Nanobody variants against an MPN domain-containing protein

A loop tyrosine on the target, an MPN domain-containing protein, offers a binder both an aromatic ring and a hydroxyl group.

Target sequence: MAVKIKKDIQDKIIKHAQEEAPIEACGYLASQDGVIVRHYEMKNIDQSLEHFSFDPKDQFFVVRDARAQGLEISAVYHSHPASPARPSAEDIRLAYDPSLSYVIVSLAGGRRDVKSFRIVRSNAAAEEMEIVD

Starting nanobody: QWQLVESGGGLVQAGGSLRLSCTASGFTFSDNNMGWYRQTAGNEREWVAFINLYGTTSYADSVKGRFTISRDNAKNTVYLQMNSLKPEDTAVYYCATLPGYGRGYISWGQGTPVTVSS

The two are predicted to dock like this:
């Protein structure tokens, strides 16, 4: 099944990745009726070019806020400022929730490549992405 | 399943110190973020301290400068050093996991009570 995302949300996560570079940007994506309609920009408390962690204060708030607005958290996103839009071995190891999409925004080579992956127990499979308006 | 066992609680005078420990099993400890929470007579658990798998830490404002979280991955153990204790620090302290990228479950230990007398 394709991951459906509103164009403006895809543009916003690309912008977030650009603003944070060379630090990895990260956040959550929330869906309504199977379409990603909201992003939540999160602080990368690692302040790292190659990995990220969420601030626990913000993580709890985002889950509650999405639920209060009738949205479902459906993906985690992060950026690769200097590497391709493919999950690293560490990304695969740390992706514990197989029900989520893992969206990667790559800025490598001046590109704006956005890819989605389903990650289940050390295996990552690319998901089709569909931009909707 | 994941198991977390807290220890090191007890009775202490205001201004004193305690060191809490939490030993983990049933999961890959070094791949997990860890935290300490506490629950007071008000019935709501509150976050106290956080340490990620890389050693980055964060603290609630009420404990900054007094509490220090640390981890020893070889011993599957997270610690909370509590200094300059105040009566308002009286609570049951819980160790918790915060799995990496997902909305995963917070797993809790049984808790260790801390009482700070004035």
């Amino acid at each position: 099944m394709a991951v459906k995302i509103k164009k403006d949300i895809q543009d916003k996560i690309i912008k977030h990745a650009q603003e944070e570079a060379p630090i990895e940007a990260c956040g959550y994506l929330a869906s309504q009726d199977g379409v990603i309609v909201r992003h939540y920009e999160m602080k990368n408390i690692d302040q790292s070019l190659e990995h990220f962690s969420f601030d626990p204060k913000d993580q709890f708030f985002v889950v509650r806020d999405a639920r209060a607005q009738g949205l479902e958290i459906s993906a985690v996103y992060h950026s690769h400022p200097a590497s391709p839009a493919r999950p690293s071995a560490e990304d695969i190891r740390l992706a514990y929730d197989p029900s989520l999409s893992y969206v990667i925004v790559s800025l490598a080579g001046g590109r704006r490549d956005v890819k989605s992956f389903r990650i289940v127990r050390s295996n990552a499979a690319a998901e089709e992405m569909e931009i909707v308006d | 399943q994941w198991q977390l066992v807290e220890s090191g609680g007890g009775l202490v005078q205001a201004g004193g110190s305690l060191r809490l420990s939490c030993t983990a099993s049933g999961f890959t400890f070094s791949d997990n973020n860890m935290g300490w929470y506490r629950q007071t007579a008000g019935n709501e658990r509150e976050w106290v301290a956080f340490i990620n798998l890389y050693g980055t830490t964060s603290y609630a404002d009420s404990v900054k400068g007094r509490f220090t979280i640390s981890r020893d991955n070889a011993k599957n153990t997270v610690y909370l050093q509590m200094n300059s204790l105040k009566p308002e620090d009286t609570a049951v302290y819980y160790c918790a996991t915060l799995p990496g990228y997902g909305r995963g479950y917070i797993s809790w230990g049984q808790g260790t009570p801390v009482t700070v007398s004035s």

That tyrosine is Tyr96, with each chain numbered sequentially and no antibody scheme applied. All structures and effects on binding here come from computation, not experiment. Each variant is made from and compared with the reference, the best design so far.

1. Q: What do the CDR1 mutations D31Y and N32F do to the starting nanobody? A: They make it more likely to bind, by the model. Binder residue 31 trades a salt bridge with target Arg93 for packing against Arg93 and Leu94, while residue 32 trades a hydrogen bond to target Tyr96 for ring contact. Added nonpolar burial may explain the gain. Both mutations enter the reference.

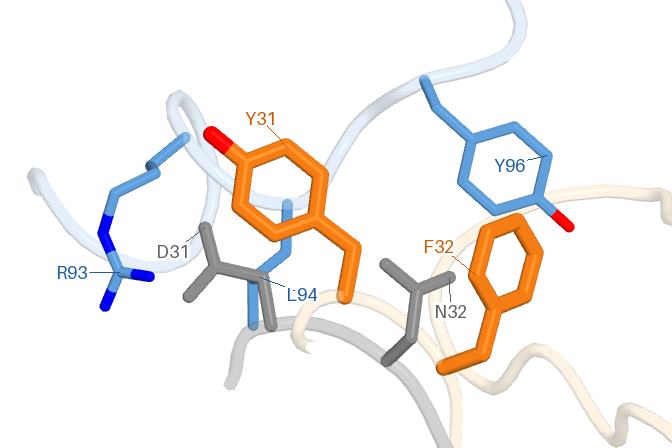
D31Y and N32F with target Arg93, Leu94 and Tyr96; old side chains are gray, new ones orange and target residues blue. In every panel, a dashed line is a polar contact in that particular model; the description keeps to bonds found in a majority of the models.

2. Q: How do G100V and Y101L in CDR3 fare? A: The model rates binding less likely. Binder Val100 reaches target Tyr28. Binder Leu101 keeps target Phe52 but exchanges Asp91, Leu94 and Ala95 for Val76 and Tyr102. The nanobody shifts and loses CDR1 contacts, suggesting that this loop helps seat its neighbors.

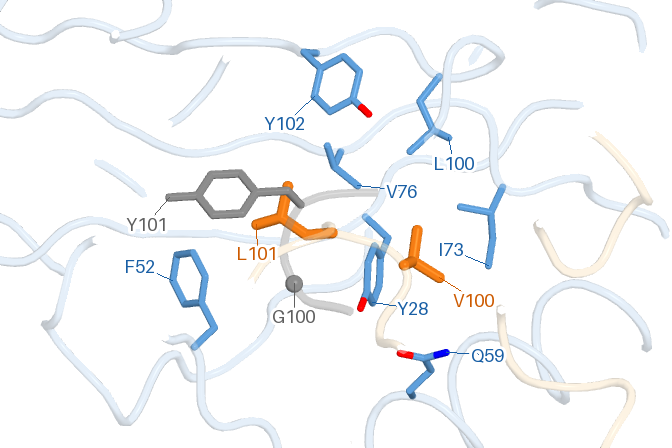
G100V and Y101L among target Tyr28, Phe52, Val76 and Tyr102.

3. Q: What follows from Y54W in CDR2 and Y101M in CDR3? A: Predicted binding becomes far less likely. Binder Tyr54 lay against target His51 and hydrogen-bonded to Glu90, while binder Tyr101 nestled by target Phe52 and Leu94. The variant cannot be placed reliably, so its contacts cannot show which loss matters.

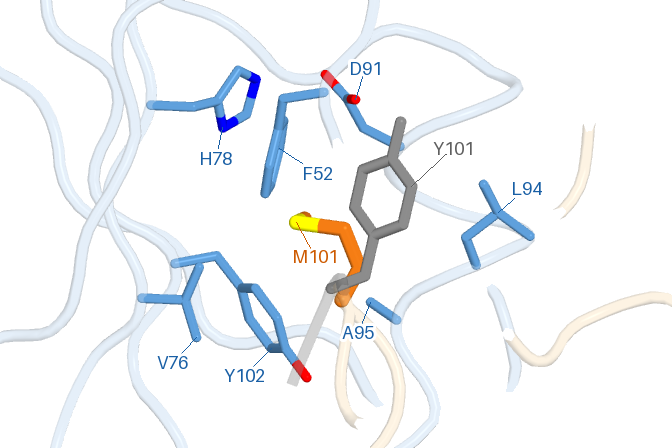
Y101M with target Phe52, His78, Asp91 and Leu94.

4. Q: What about Y31M in CDR1 with L98D in CDR3? A: This variant is far less likely to bind, by the model, and its position is uncertain. It removes the ring that met target Arg93 and Leu94. Binder Leu98 only grazed target Pro56 and Gln59, but a charge there may be costly to bury.

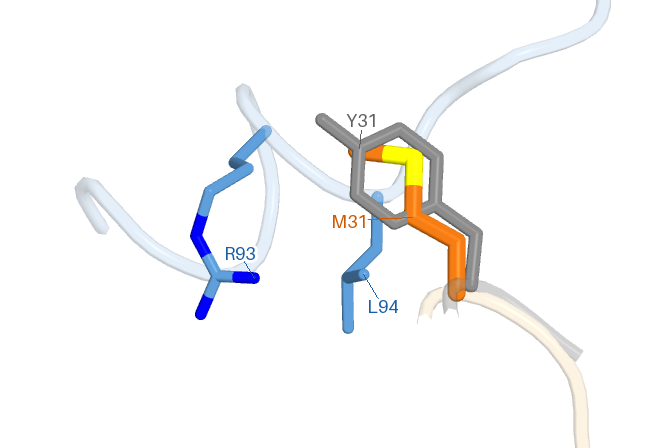
Y31M, overlaid on the reference pose, beside target Arg93 and Leu94.

5. Q: How does the model judge N33Q in CDR1 with R103I in CDR3? A: It finds binding less likely. Binder Gln33 preserves the hydrogen bond to target Ser53. Binder Ile103 touches target Tyr28, Val63 and Ile73, but cannot reproduce arginine's salt bridges to Glu72 and Asp97 or its hydrogen bonds. That polar loss is a plausible cause.

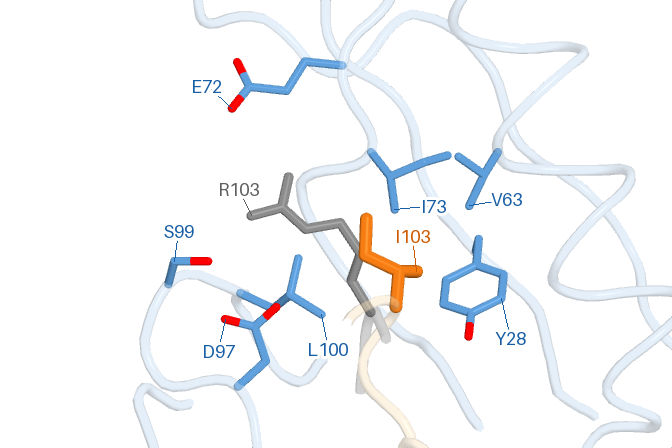
R103I with target Tyr28, Val63, Glu72, Ile73 and Asp97.

6. Q: What happens with F32W in CDR1 and G102F in CDR3? A: The modelled chance of binding falls sharply, and no dependable complex emerges. Binder Phe32 rested on target Tyr96, and binder Gly102 skimmed target Val76, Leu100 and Tyr102. Either larger side chain might crowd the site, or the loop may need glycine's flexibility.

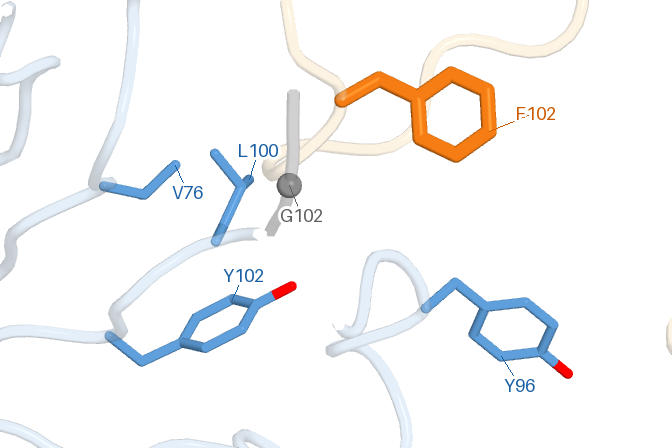
G102F near target Val76, Tyr96, Leu100 and Tyr102.

7. Q: What is the effect of G104F and I106V in CDR3? A: By the model, the variant is less likely to bind. Binder Phe104 reaches target Val63 where glycine had no lasting contact, and binder Val106 still meets target Phe60. Framework Tyr37 loses its hydrogen bond to the target Pro56 backbone, but the contacts otherwise explain little.

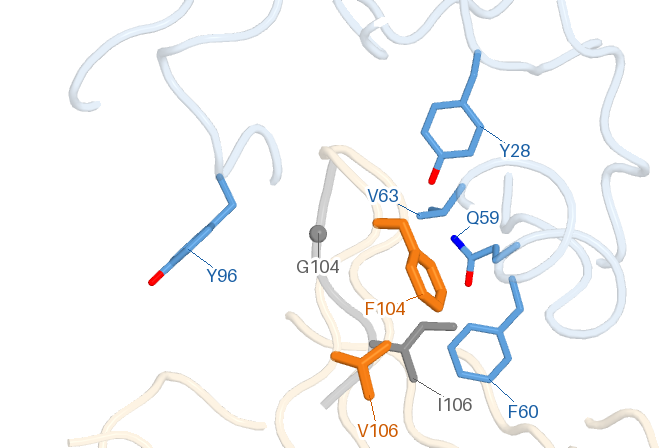
G104F and I106V with target Tyr28, Gln59, Phe60 and Val63.

8. Q: How do Y31D in CDR1 and Y101W in CDR3 compare with the reference? A: Binding is predicted to be more likely. Binder Asp31 regains its salt bridge to target Arg93 and hydrogen-bonds to Tyr96. Binder Trp101 keeps target Phe52, Asp91 and Leu94, adds Val76, His78, Tyr102 and Ile104, and hydrogen-bonds to the Asp91 backbone. The larger ring probably fills this pocket better, though its contribution is not isolated. Both mutations carry forward.

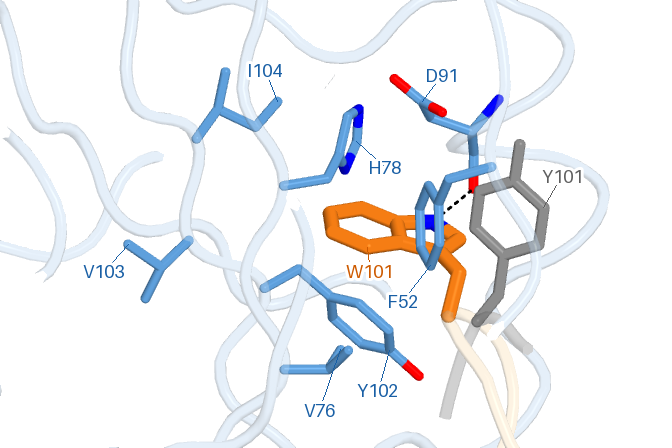
Y101W among target Phe52, Val76, His78, Asp91, Tyr102 and Ile104.

9. Q: What comes of D31K in CDR1 with G104A in CDR3? A: The model finds binding about as likely as before. Binder Lys31 replaces the salt bridge to target Arg93 with a hydrogen bond to its backbone. Binder Ala104 settles against target Tyr28 and Ile73, where glycine made little contact. Gains and losses may cancel, and the reference stands.

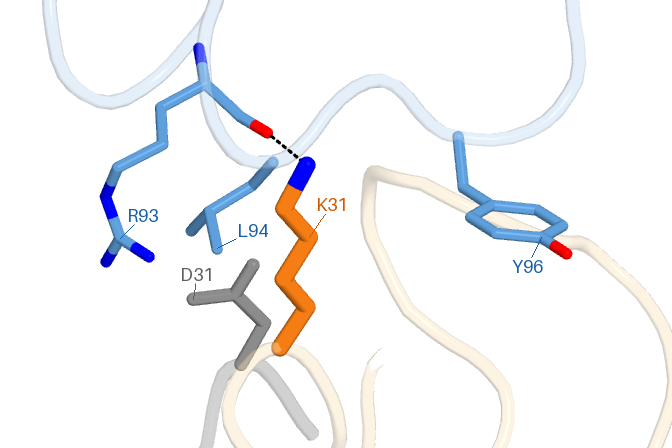
D31K beside target Arg93, Leu94 and Tyr96.

10. Q: What do S58R in CDR2 and G104R in CDR3 do? A: They make the nanobody far more likely to bind, by the model. Both positions previously only brushed the target. Binder Arg58 now hydrogen-bonds to the target Ile45 backbone. Binder Arg104 lies along target Ile73 and Leu100, forms a salt bridge with Asp97, and hydrogen-bonds to Ser99 and the Ile73 backbone. Arginine's long stem and charged tip seem suited to this mixed patch. The pair shares the credit and joins the reference.

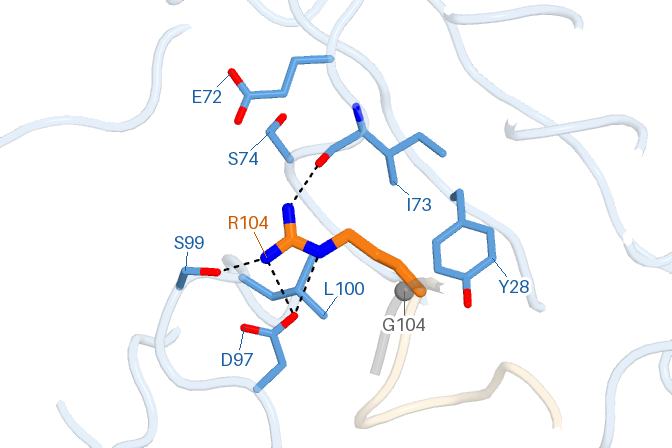
G104R with target Ile73, Asp97, Ser99 and Leu100.

11. Q: How do T28Y in CDR1 and R104Y in CDR3 fare? A: The computed likelihood of binding drops steeply. Binder residue 28 makes fuller contact with target Tyr96. Binder Tyr104 keeps target Ile73 and Leu100 and adds Tyr28 and Val63, but loses arginine's salt bridge and hydrogen bonds. Extra packing apparently cannot replace them.

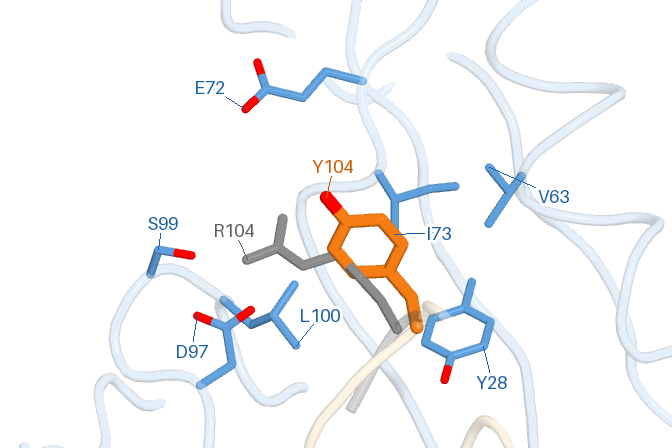
R104Y among target Tyr28, Val63, Ile73, Asp97 and Leu100.

12. Q: What about F50W in CDR2 with L98Y in CDR3? A: Binding is far less likely in the model, which yields no trustworthy arrangement. Binder Phe50 covered target Ile45, Ser53 and Pro56, and binder Leu98 lay near that same proline. Larger rings may not fit around it.

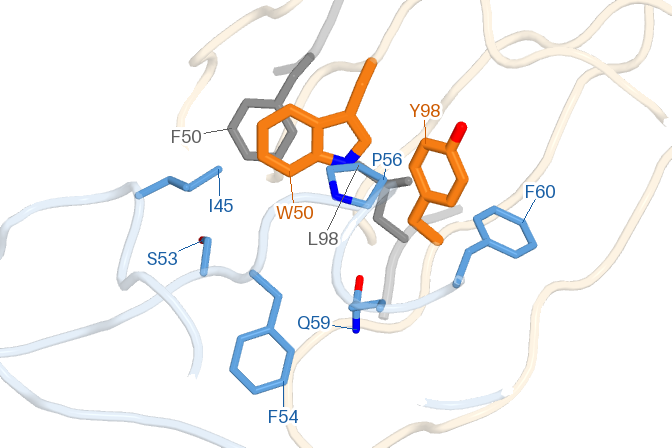
F50W and L98Y with target Ile45, Ser53, Pro56 and Gln59.

13. Q: What follows from N33E in CDR1 and L98E in CDR3? A: The model makes this variant much less likely to bind. Binder Glu33 loses the hydrogen bond to target Ser53, and binder Glu98 finds no stable partner. Binder Ile106 and Trp108 also leave target Phe60. The cost may lie in drawing unpaired charges out of water.

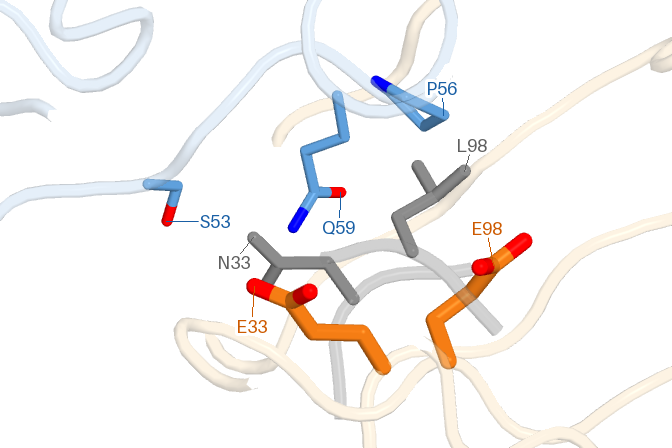
N33E and L98E near target Ser53, Pro56 and Gln59.

14. Q: What is the effect of N33L in CDR1 with Y105Q in CDR3? A: Predicted binding is far less likely. Binder Leu33 touches target Ser53, but its side chain cannot hydrogen-bond as asparagine did. Binder Gln105 gives up tyrosine's contact with target Val63. Either mismatch in polarity could be responsible.

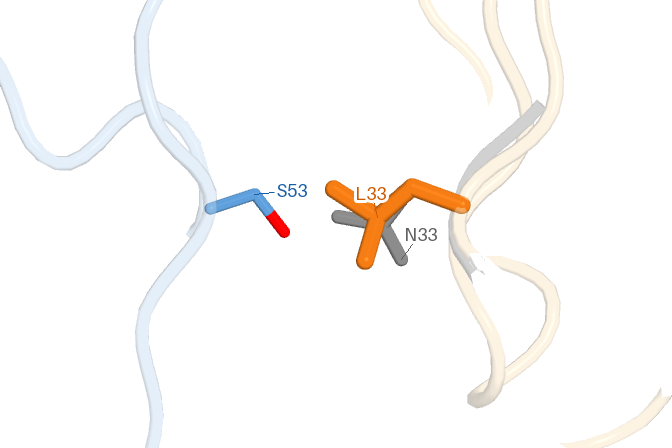
N33L beside target Ser53.

15. Q: What happens with Y54A in CDR2 and Y105R in CDR3? A: By the model, the chance of binding is much lower. Binder Ala54 no longer reaches target His51 or Glu90, and binder Arg105 loses target Val63. Neighboring contacts with target Leu94 and Gln59 also disappear, so one or both tyrosines may brace the loops.

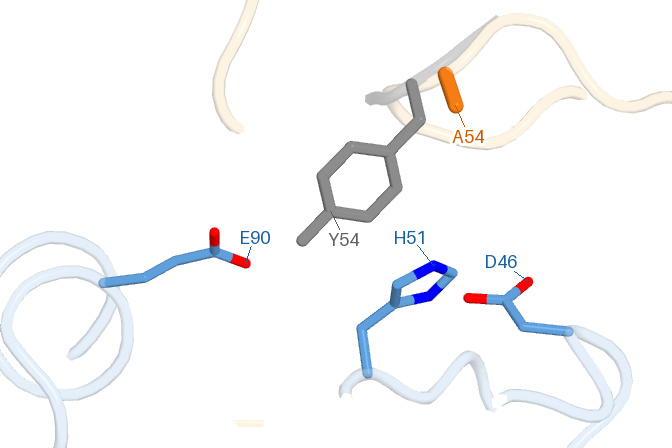
Y54A with target Asp46, His51 and Glu90.

The best design in the series is variant 10, which the model rates far more likely to bind than the start. It carries N32F, S58R, Y101W and G104R, with position 31 back at aspartate.

Final nanobody: QWQLVESGGGLVQAGGSLRLSCTASGFTFSDFNMGWYRQTAGNEREWVAFINLYGTTRYADSVKGRFTISRDNAKNTVYLQMNSLKPEDTAVYYCATLPGWGRRYISWGQGTPVTVSS

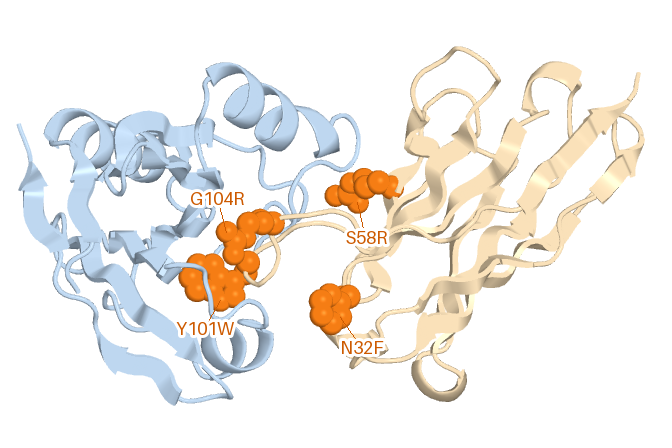
The final complex, with the target pale blue, the binder pale orange and side chains that differ from the start as orange spheres.

Because mutations came in pairs, preferences at single positions are inferences. The predictions favor tryptophan at binder position 101, in the pocket around target Phe52 and His78, and arginine at 104, facing target Asp97. They also favor binder Arg58 by the target Ile45 backbone and binder Phe32 against target Tyr96.

Elsewhere on the binder, they favor keeping the rings of Phe50, Tyr54 and Tyr105, the hydrogen-bonding amide of Asn33, Arg103, and glycines at 100 and 102, while position 31 appears more tolerant. They disfavor acidic or aromatic residues at 98, aliphatic residues at 101, aromatic residues at 104, and trading the polar network around target Asp97 for packing alone.